Student: A phenylalanine sits in a loop of our target, a pyridoxamine 5'-phosphate oxidase family protein from a Candidatus Bathyarchaeota archaeon. The binder is a helical miniprotein of 78 residues.

Target: MPLPKHVQDLFNDFSAVKVLATKTGDLLHVIPVGSMCAPDVNTIALASVFMRETHENLVRARETGEKVSTLVVKASPREMLFLGYQVRCKVKGFETSGPIYENISEALRGMGLKVNGVWILEPLEVYDQSPGPNVGKRIA

Starting design: SSSKINMSPEEIKEFLKFVSFVFKELGADSDKIVKHFEKAIKTGSADKLAAAINFFFGLIDPPIFKDAYKKAMKKMKQ

Predicted complex (target, then binder):
Amino acid sequence: MPLPKHVQDLFNDFSAVKVLATKTGDLLHVIPVGSMCAPDVNTIALASVFMRETHENLVRARETGEKVSTLVVKASPREMLFLGYQVRCKVKGFETSGPIYENISEALRGMGLKVNGVWILEPLEVYDQSPGPNVGKRIA
Amino acid sequence: SSSKINMSPEEIKEFLKFVSFVFKELGADSDKIVKHFEKAIKTGSADKLAAAINFFFGLIDPPIFKDAYKKAMKKMKQ
């Protein structure tokens, strides 16, 4: 399911907060993931730099087909708006080569960070979490 | 209202020292990371500083951060 362009743009906005929810057994594990971005409309990517439990949860979700959830949010004080989107994803794989990996790894190395690999997520369902007429609704 | 950074020069110095110690403990190039924070602080924008904080500290799973934080705080006291 392709991301709407404005959702992709928000994932690629450095000032937006990106959140990943995974499961650890019966418990929810919810963390911010600063490296999360959308390299194309069919892909949400995040770098493994200092991961442990999150990495293990993503390995497990890839193996079981269990979905994971992402949230991207940004406050817009000038417009008095909260922008928010939830994207439920399938975990496709963990890349240590290829163009998505190379682009993210090069960018983070320039920021002083060594990337162990890049998790690739496939968007399945996009929900609008912004205040307004579409709040809570599936938009893709 | 204005989203300006409200930190004294002393507070900025201590914050950058903390950033340096944390990311050094994690094995990153702490000098490059500190430079990114310096650029964000120079803008005077609280939003740009918050974005840098969210990005860099959002790379770290909590148990890894807890260990690095403890070691960094010991160094802050020296």

What meets that ring?

Tutor: The binder's Phe23, Leu26, Ile60 and Ile64 gather around it, the target's Phe50. Nearby, binder Phe55 and Phe56 lie against a patch that includes target Met111. All structures and binding effects here are computed, not measured.

Student: What does A28G do to the starting design?

Tutor: It is predicted to diminish binding. The binder's loop residue Ala28 grazes target Phe50, Gly112 and Leu113, and glycine no longer reaches Leu113. Losing the methyl may also loosen the loop.

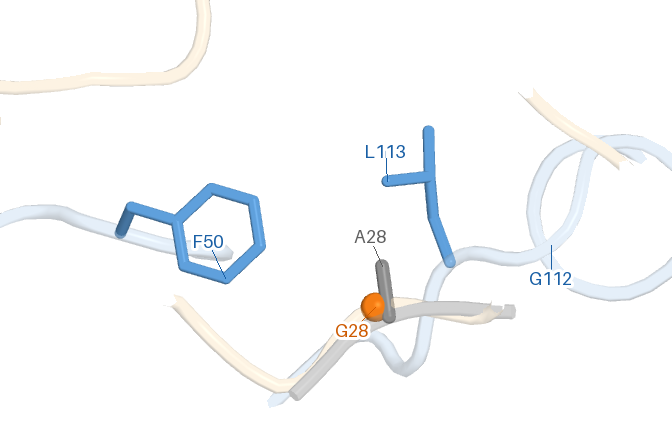
A28G near target Phe50, Gly112 and Leu113, with the old side chain gray, the new one orange and target residues blue. These views use one predicted model apiece and draw its polar contacts as dashes; the description keeps to bonds found in a majority of the models.

Student: And D29N+A51S?

Tutor: Computed binding goes down. In the binder's loop, Asn29 keeps aspartate's backbone hydrogen bond to target Gly112. In its third helix, Ser51 still touches target Phe14 but loses alanine's contact with Ser15. Either swap could be responsible.

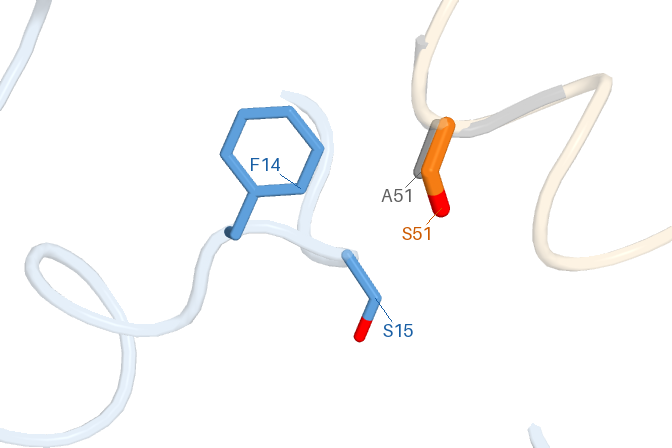
A51S beside target Phe14 and Ser15.

Student: What about I60V, one carbon smaller?

Tutor: That is predicted to diminish binding, and the mutant cannot be placed reliably. The binder's Ile60 rests on target Phe50 from a loop, and valine may be too short to do the same.

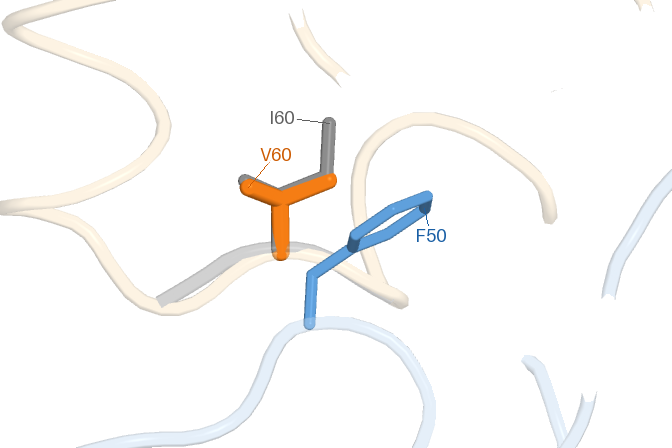
I60V beside target Phe50.

Student: How does F55W fare?

Tutor: Computed binding drops sharply, leaving no trustworthy pose. From the binder's third helix, Phe55 contacts target Phe14, Gly34, Ser35, Leu108 and Met111. Such a surrounded spot probably lacks room for tryptophan's double ring.

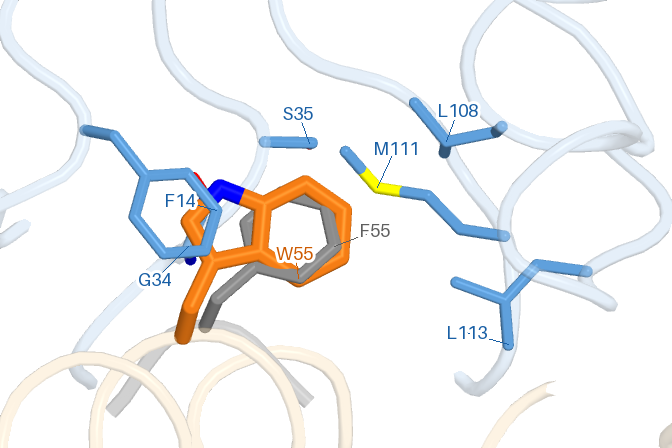
F55W among target Phe14, Gly34, Ser35, Leu108, Met111 and Leu113.

Student: And L26M, in the first helix?

Tutor: Computed binding falls. Methionine touches target Phe50 as leucine does, and binder Ile64 picks up target Met51, so the contacts don't explain the loss. Perhaps branched leucine fits the ring more snugly.

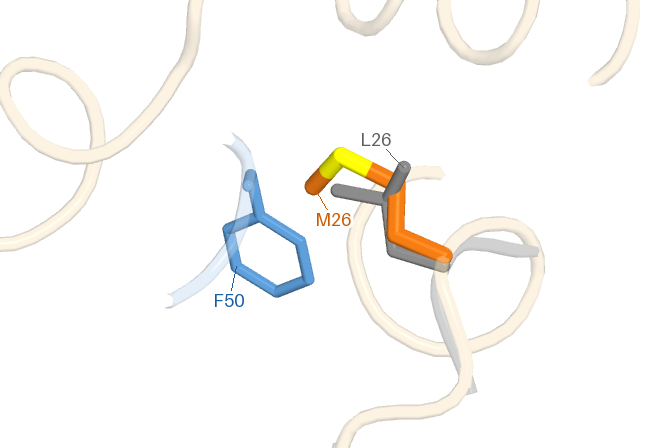
L26M beside target Phe50.

Student: What happens with K32Q+F55Y?

Tutor: The pair is predicted to diminish binding greatly, and the binder's placement becomes uncertain. Its Lys32, in the second helix, normally leans on target Gly112. Tyrosine might force a hydroxyl into the largely greasy space around binder Phe55, but this mutant cannot separate the swaps.

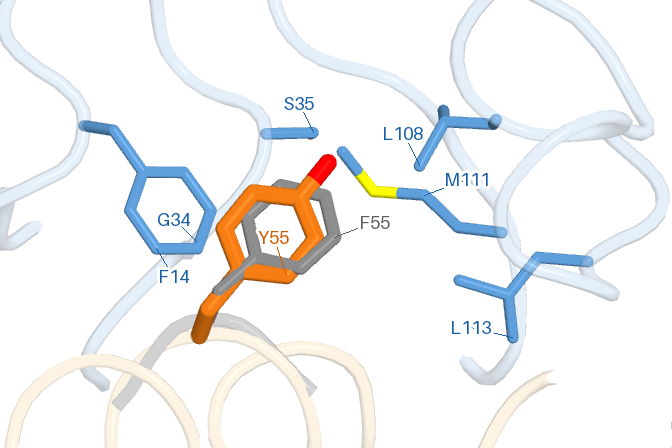
F55Y among target Phe14, Gly34, Ser35, Leu108, Met111 and Leu113.

Student: What about L59H, in the loop after the third helix?

Tutor: Computed binding holds about steady. Leucine touches target Ser35 and Leu113 and makes a backbone hydrogen bond to Phe50. Histidine instead lies against target Gly34, Ser35 and Val49, hydrogen bonding to Ser35. The new polar contacts may just offset those lost, and the start remains the working design.

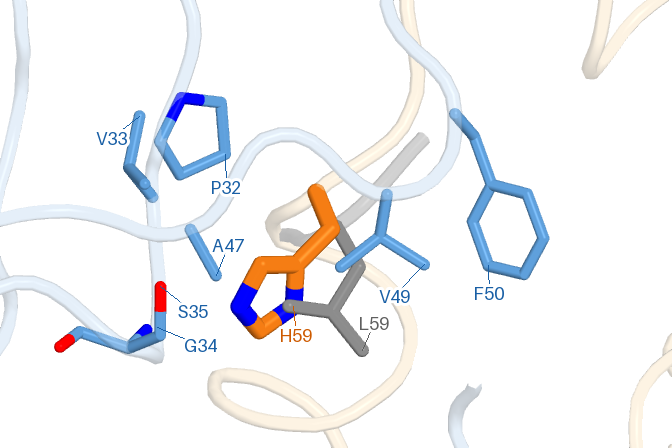
L59H with target Pro32, Val33, Gly34, Ser35, Ala47, Val49 and Phe50.

Student: And I33V, in the second helix?

Tutor: It is predicted to boost binding, so it enters the working design. Both side chains only brush target Met111, Gly112 and Leu113. Elsewhere, binder Phe23 gains target Leu113 and binder Ile64 gains target Met51, so the smaller residue may let its neighbors settle closer.

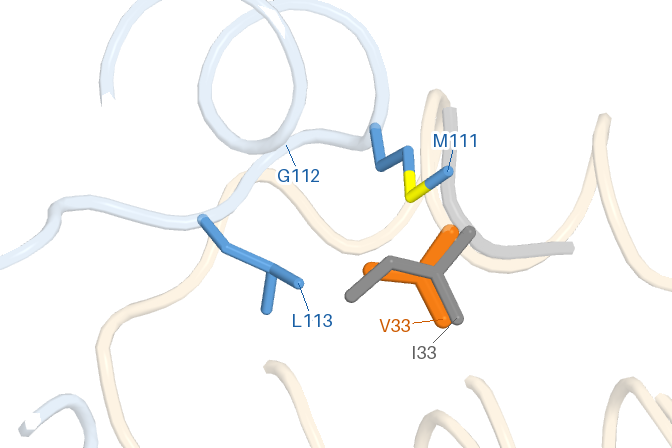
I33V near target Met111, Gly112 and Leu113.

Student: What does L26N do?

Tutor: Computed binding plunges, and no dependable pose emerges. Asparagine replaces leucine's hydrocarbon contact with target Phe50 by a polar amide. Together with the methionine result, that suggests both greasiness and shape matter here.

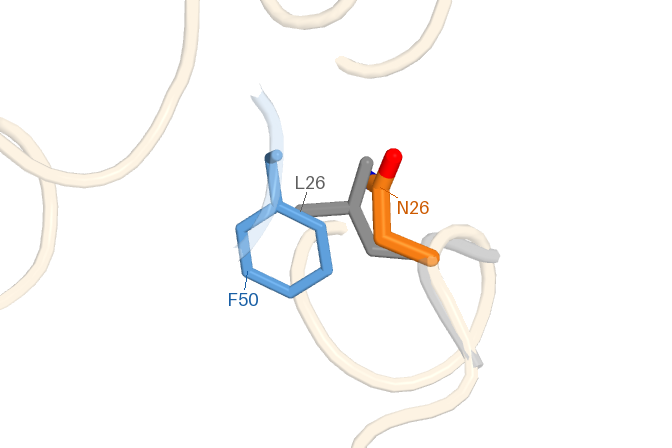
L26N beside target Phe50.

Student: How about P63E, in the fourth helix?

Tutor: Computed binding goes up, and the swap is kept. Proline hardly reaches target Arg52, whereas glutamate lies against it and hydrogen bonds to the backbone of target Glu53. Those gains apparently outweigh having Glu53's like charge nearby.

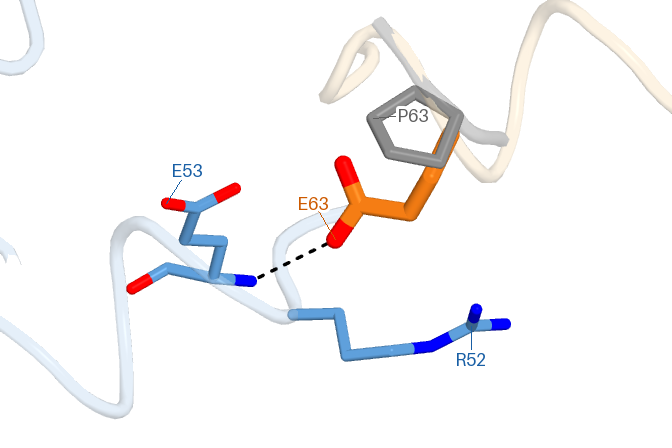
P63E beside target Arg52 and Glu53.

Student: And D29Y?

Tutor: Tyrosine is predicted to diminish binding. The backbone hydrogen bond and packing with target Gly112 persist, and binder Pro62 gains target His29, so the contacts offer no clear cause. Aspartate may suit the binder's own loop better.

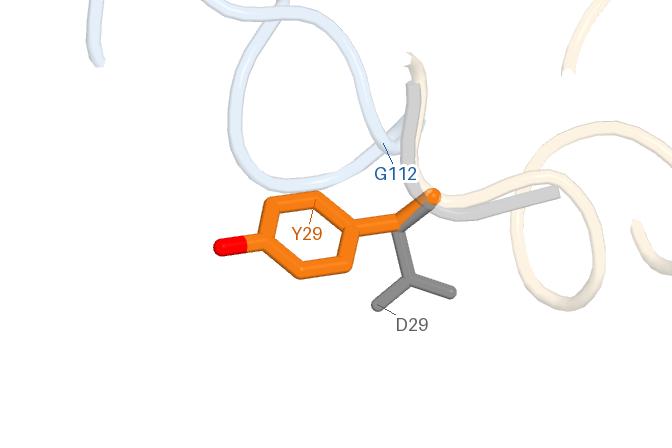
D29Y beside target Gly112.

Student: What comes of P62T?

Tutor: Computed binding is essentially unchanged, and proline stays. It rests on target Ile31 from the fourth helix, while threonine only skims Ile31 and His29. Binder Asp61 gains a hydrogen bond to target His29 as binder Leu59 loses target Val49, perhaps an even trade.

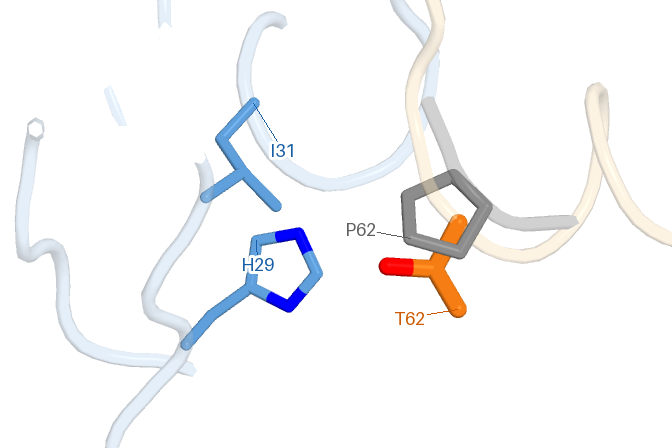
P62T near target His29 and Ile31.

Student: And G58Y+L59E?

Tutor: Computed binding goes far down. Binder Tyr58 touches target Pro32 but loses glycine's backbone hydrogen bond to Gly34. Binder Glu59 hydrogen bonds to target Gly34 and Ser35, giving up leucine's contacts with Val49, Phe50 and Leu113. A distorted loop or a partly buried charge could each be costly.

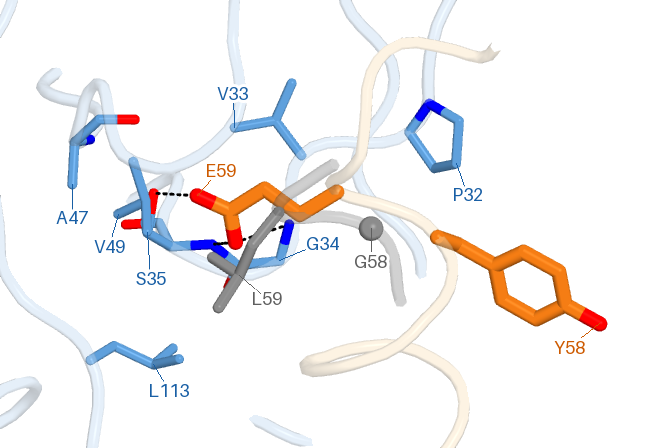
G58Y+L59E with target Pro32, Val33, Gly34, Ser35, Ala47, Val49 and Leu113.

Student: What about M7E+A52T?

Tutor: Together they are predicted to boost binding, and both join the working design. Binder position 7, in a loop, has no lasting target contact either way. Thr52, in the third helix, grazes target Phe14 just as alanine does. Binder Pro62 gains target His29, but the contacts reveal little about why the pair helps.

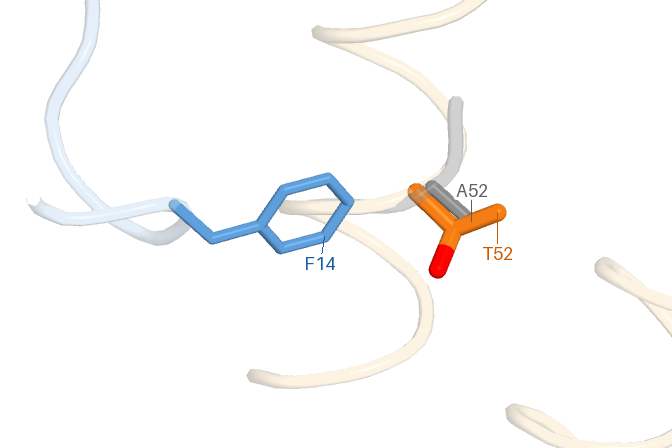
A52T near target Phe14.

Student: How does D61N+I64E turn out?

Tutor: A large drop in binding is predicted, with no reliable pose. The binder's loop residue Asp61 hydrogen bonds to the backbone of target Phe50, Arg52, Glu53 and Thr54, and to the Thr54 side chain. A carboxylate suits the backbone NH groups at the start of that target helix, and asparagine probably serves less well. But Glu64 also puts a charge where isoleucine covers target Phe50, Met51 and Arg52, so the blame is unassigned.

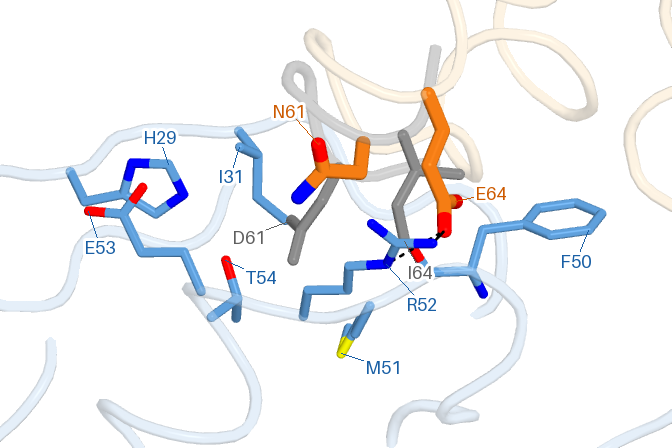
D61N+I64E with target His29, Ile31, Phe50, Met51, Arg52, Glu53 and Thr54.

Student: And F55P?

Tutor: Computed binding falls steeply, and the pose is again uncertain. Proline removes the ring lying against target Phe14, Gly34, Leu108 and Met111, and may disturb the binder's helix too.

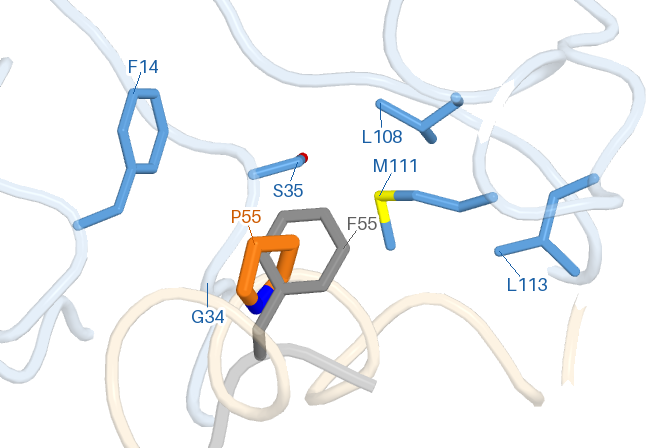
F55P among target Phe14, Gly34, Ser35, Leu108, Met111 and Leu113.

Student: What does S2N do, near the binder's N-terminus?

Tutor: It leaves computed binding about level and is not adopted. Serine makes no steady contact, and asparagine merely brushes target Arg78, outside the main site.

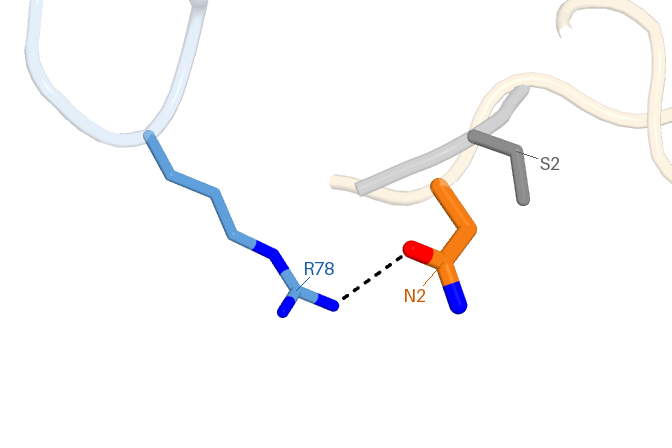
S2N near target Arg78.

Student: And H36E+L59M?

Tutor: Computed binding rises, and both swaps are kept. In the second helix, binder Glu36 rests on target Met111 as histidine does. Binder Met59 keeps target Leu113 and packs against Val49 and Phe50, giving up leucine's Ser35 contact and backbone bond to Phe50. Binder Gly58 gains a backbone hydrogen bond to target Val33, and binder Asp61 a hydrogen bond to target His29. Flexible methionine may help the loop seat itself, though neither swap is tested alone.

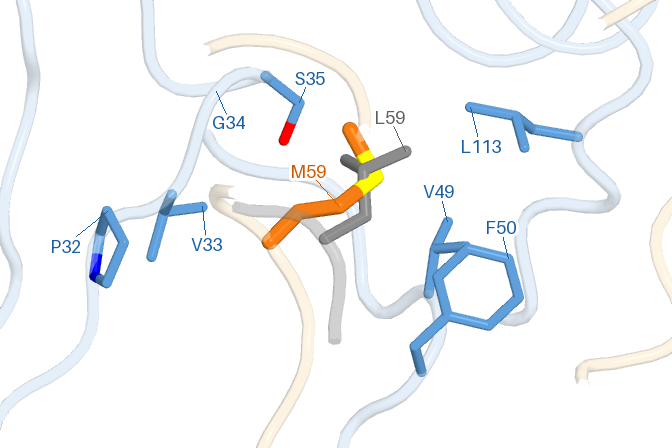
L59M with target Pro32, Val33, Gly34, Ser35, Val49, Phe50 and Leu113.

Student: Which design comes out best overall?

Tutor: That last mutant, carrying M7E+I33V+H36E+A52T+L59M+P63E. It is predicted to bind far better than the start, with a confidently modelled interface.

Final design: SSSKINESPEEIKEFLKFVSFVFKELGADSDKVVKEFEKAIKTGSADKLAATINFFFGMIDPEIFKDAYKKAMKKMKQ

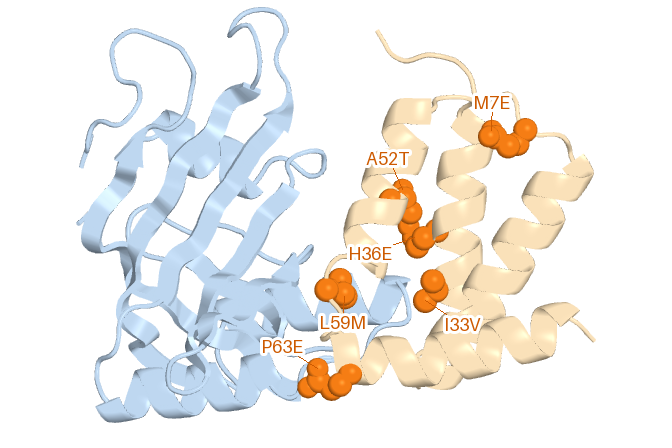
The whole final complex, target pale blue and binder pale orange, with side chains that differ from the start as orange spheres.

Student: So what does this target want from a binder?

Tutor: The predictions favor a fitted hydrophobic cluster around target Phe50, made of binder Phe23, Leu26, Ile60 and Ile64, with Met59 alongside in the best design. They favor phenylalanine at binder position 55, between target Phe14 and Met111, with binder Phe56 covering target Met111 and Leu113. The smaller valine is preferred at binder position 33.

On the polar side, the best design uses binder Gly58 to pair with the target backbone at Val33 and Gly34, and binder Asp29 to do so at Gly112. Binder Asp61 hydrogen bonds along target Arg52 to Thr54, with binder Glu63 beside it. Support for keeping Gly58 and Asp61 comes from their contacts and from paired swaps only.

The predictions argue against a bulkier ring or proline at binder position 55, methionine or a polar amide at 26, a shorter side chain at 60, glycine at 28 and tyrosine at 29. New hydrogen bonds alone are no guarantee of better computed binding when they come at the cost of hydrophobic packing.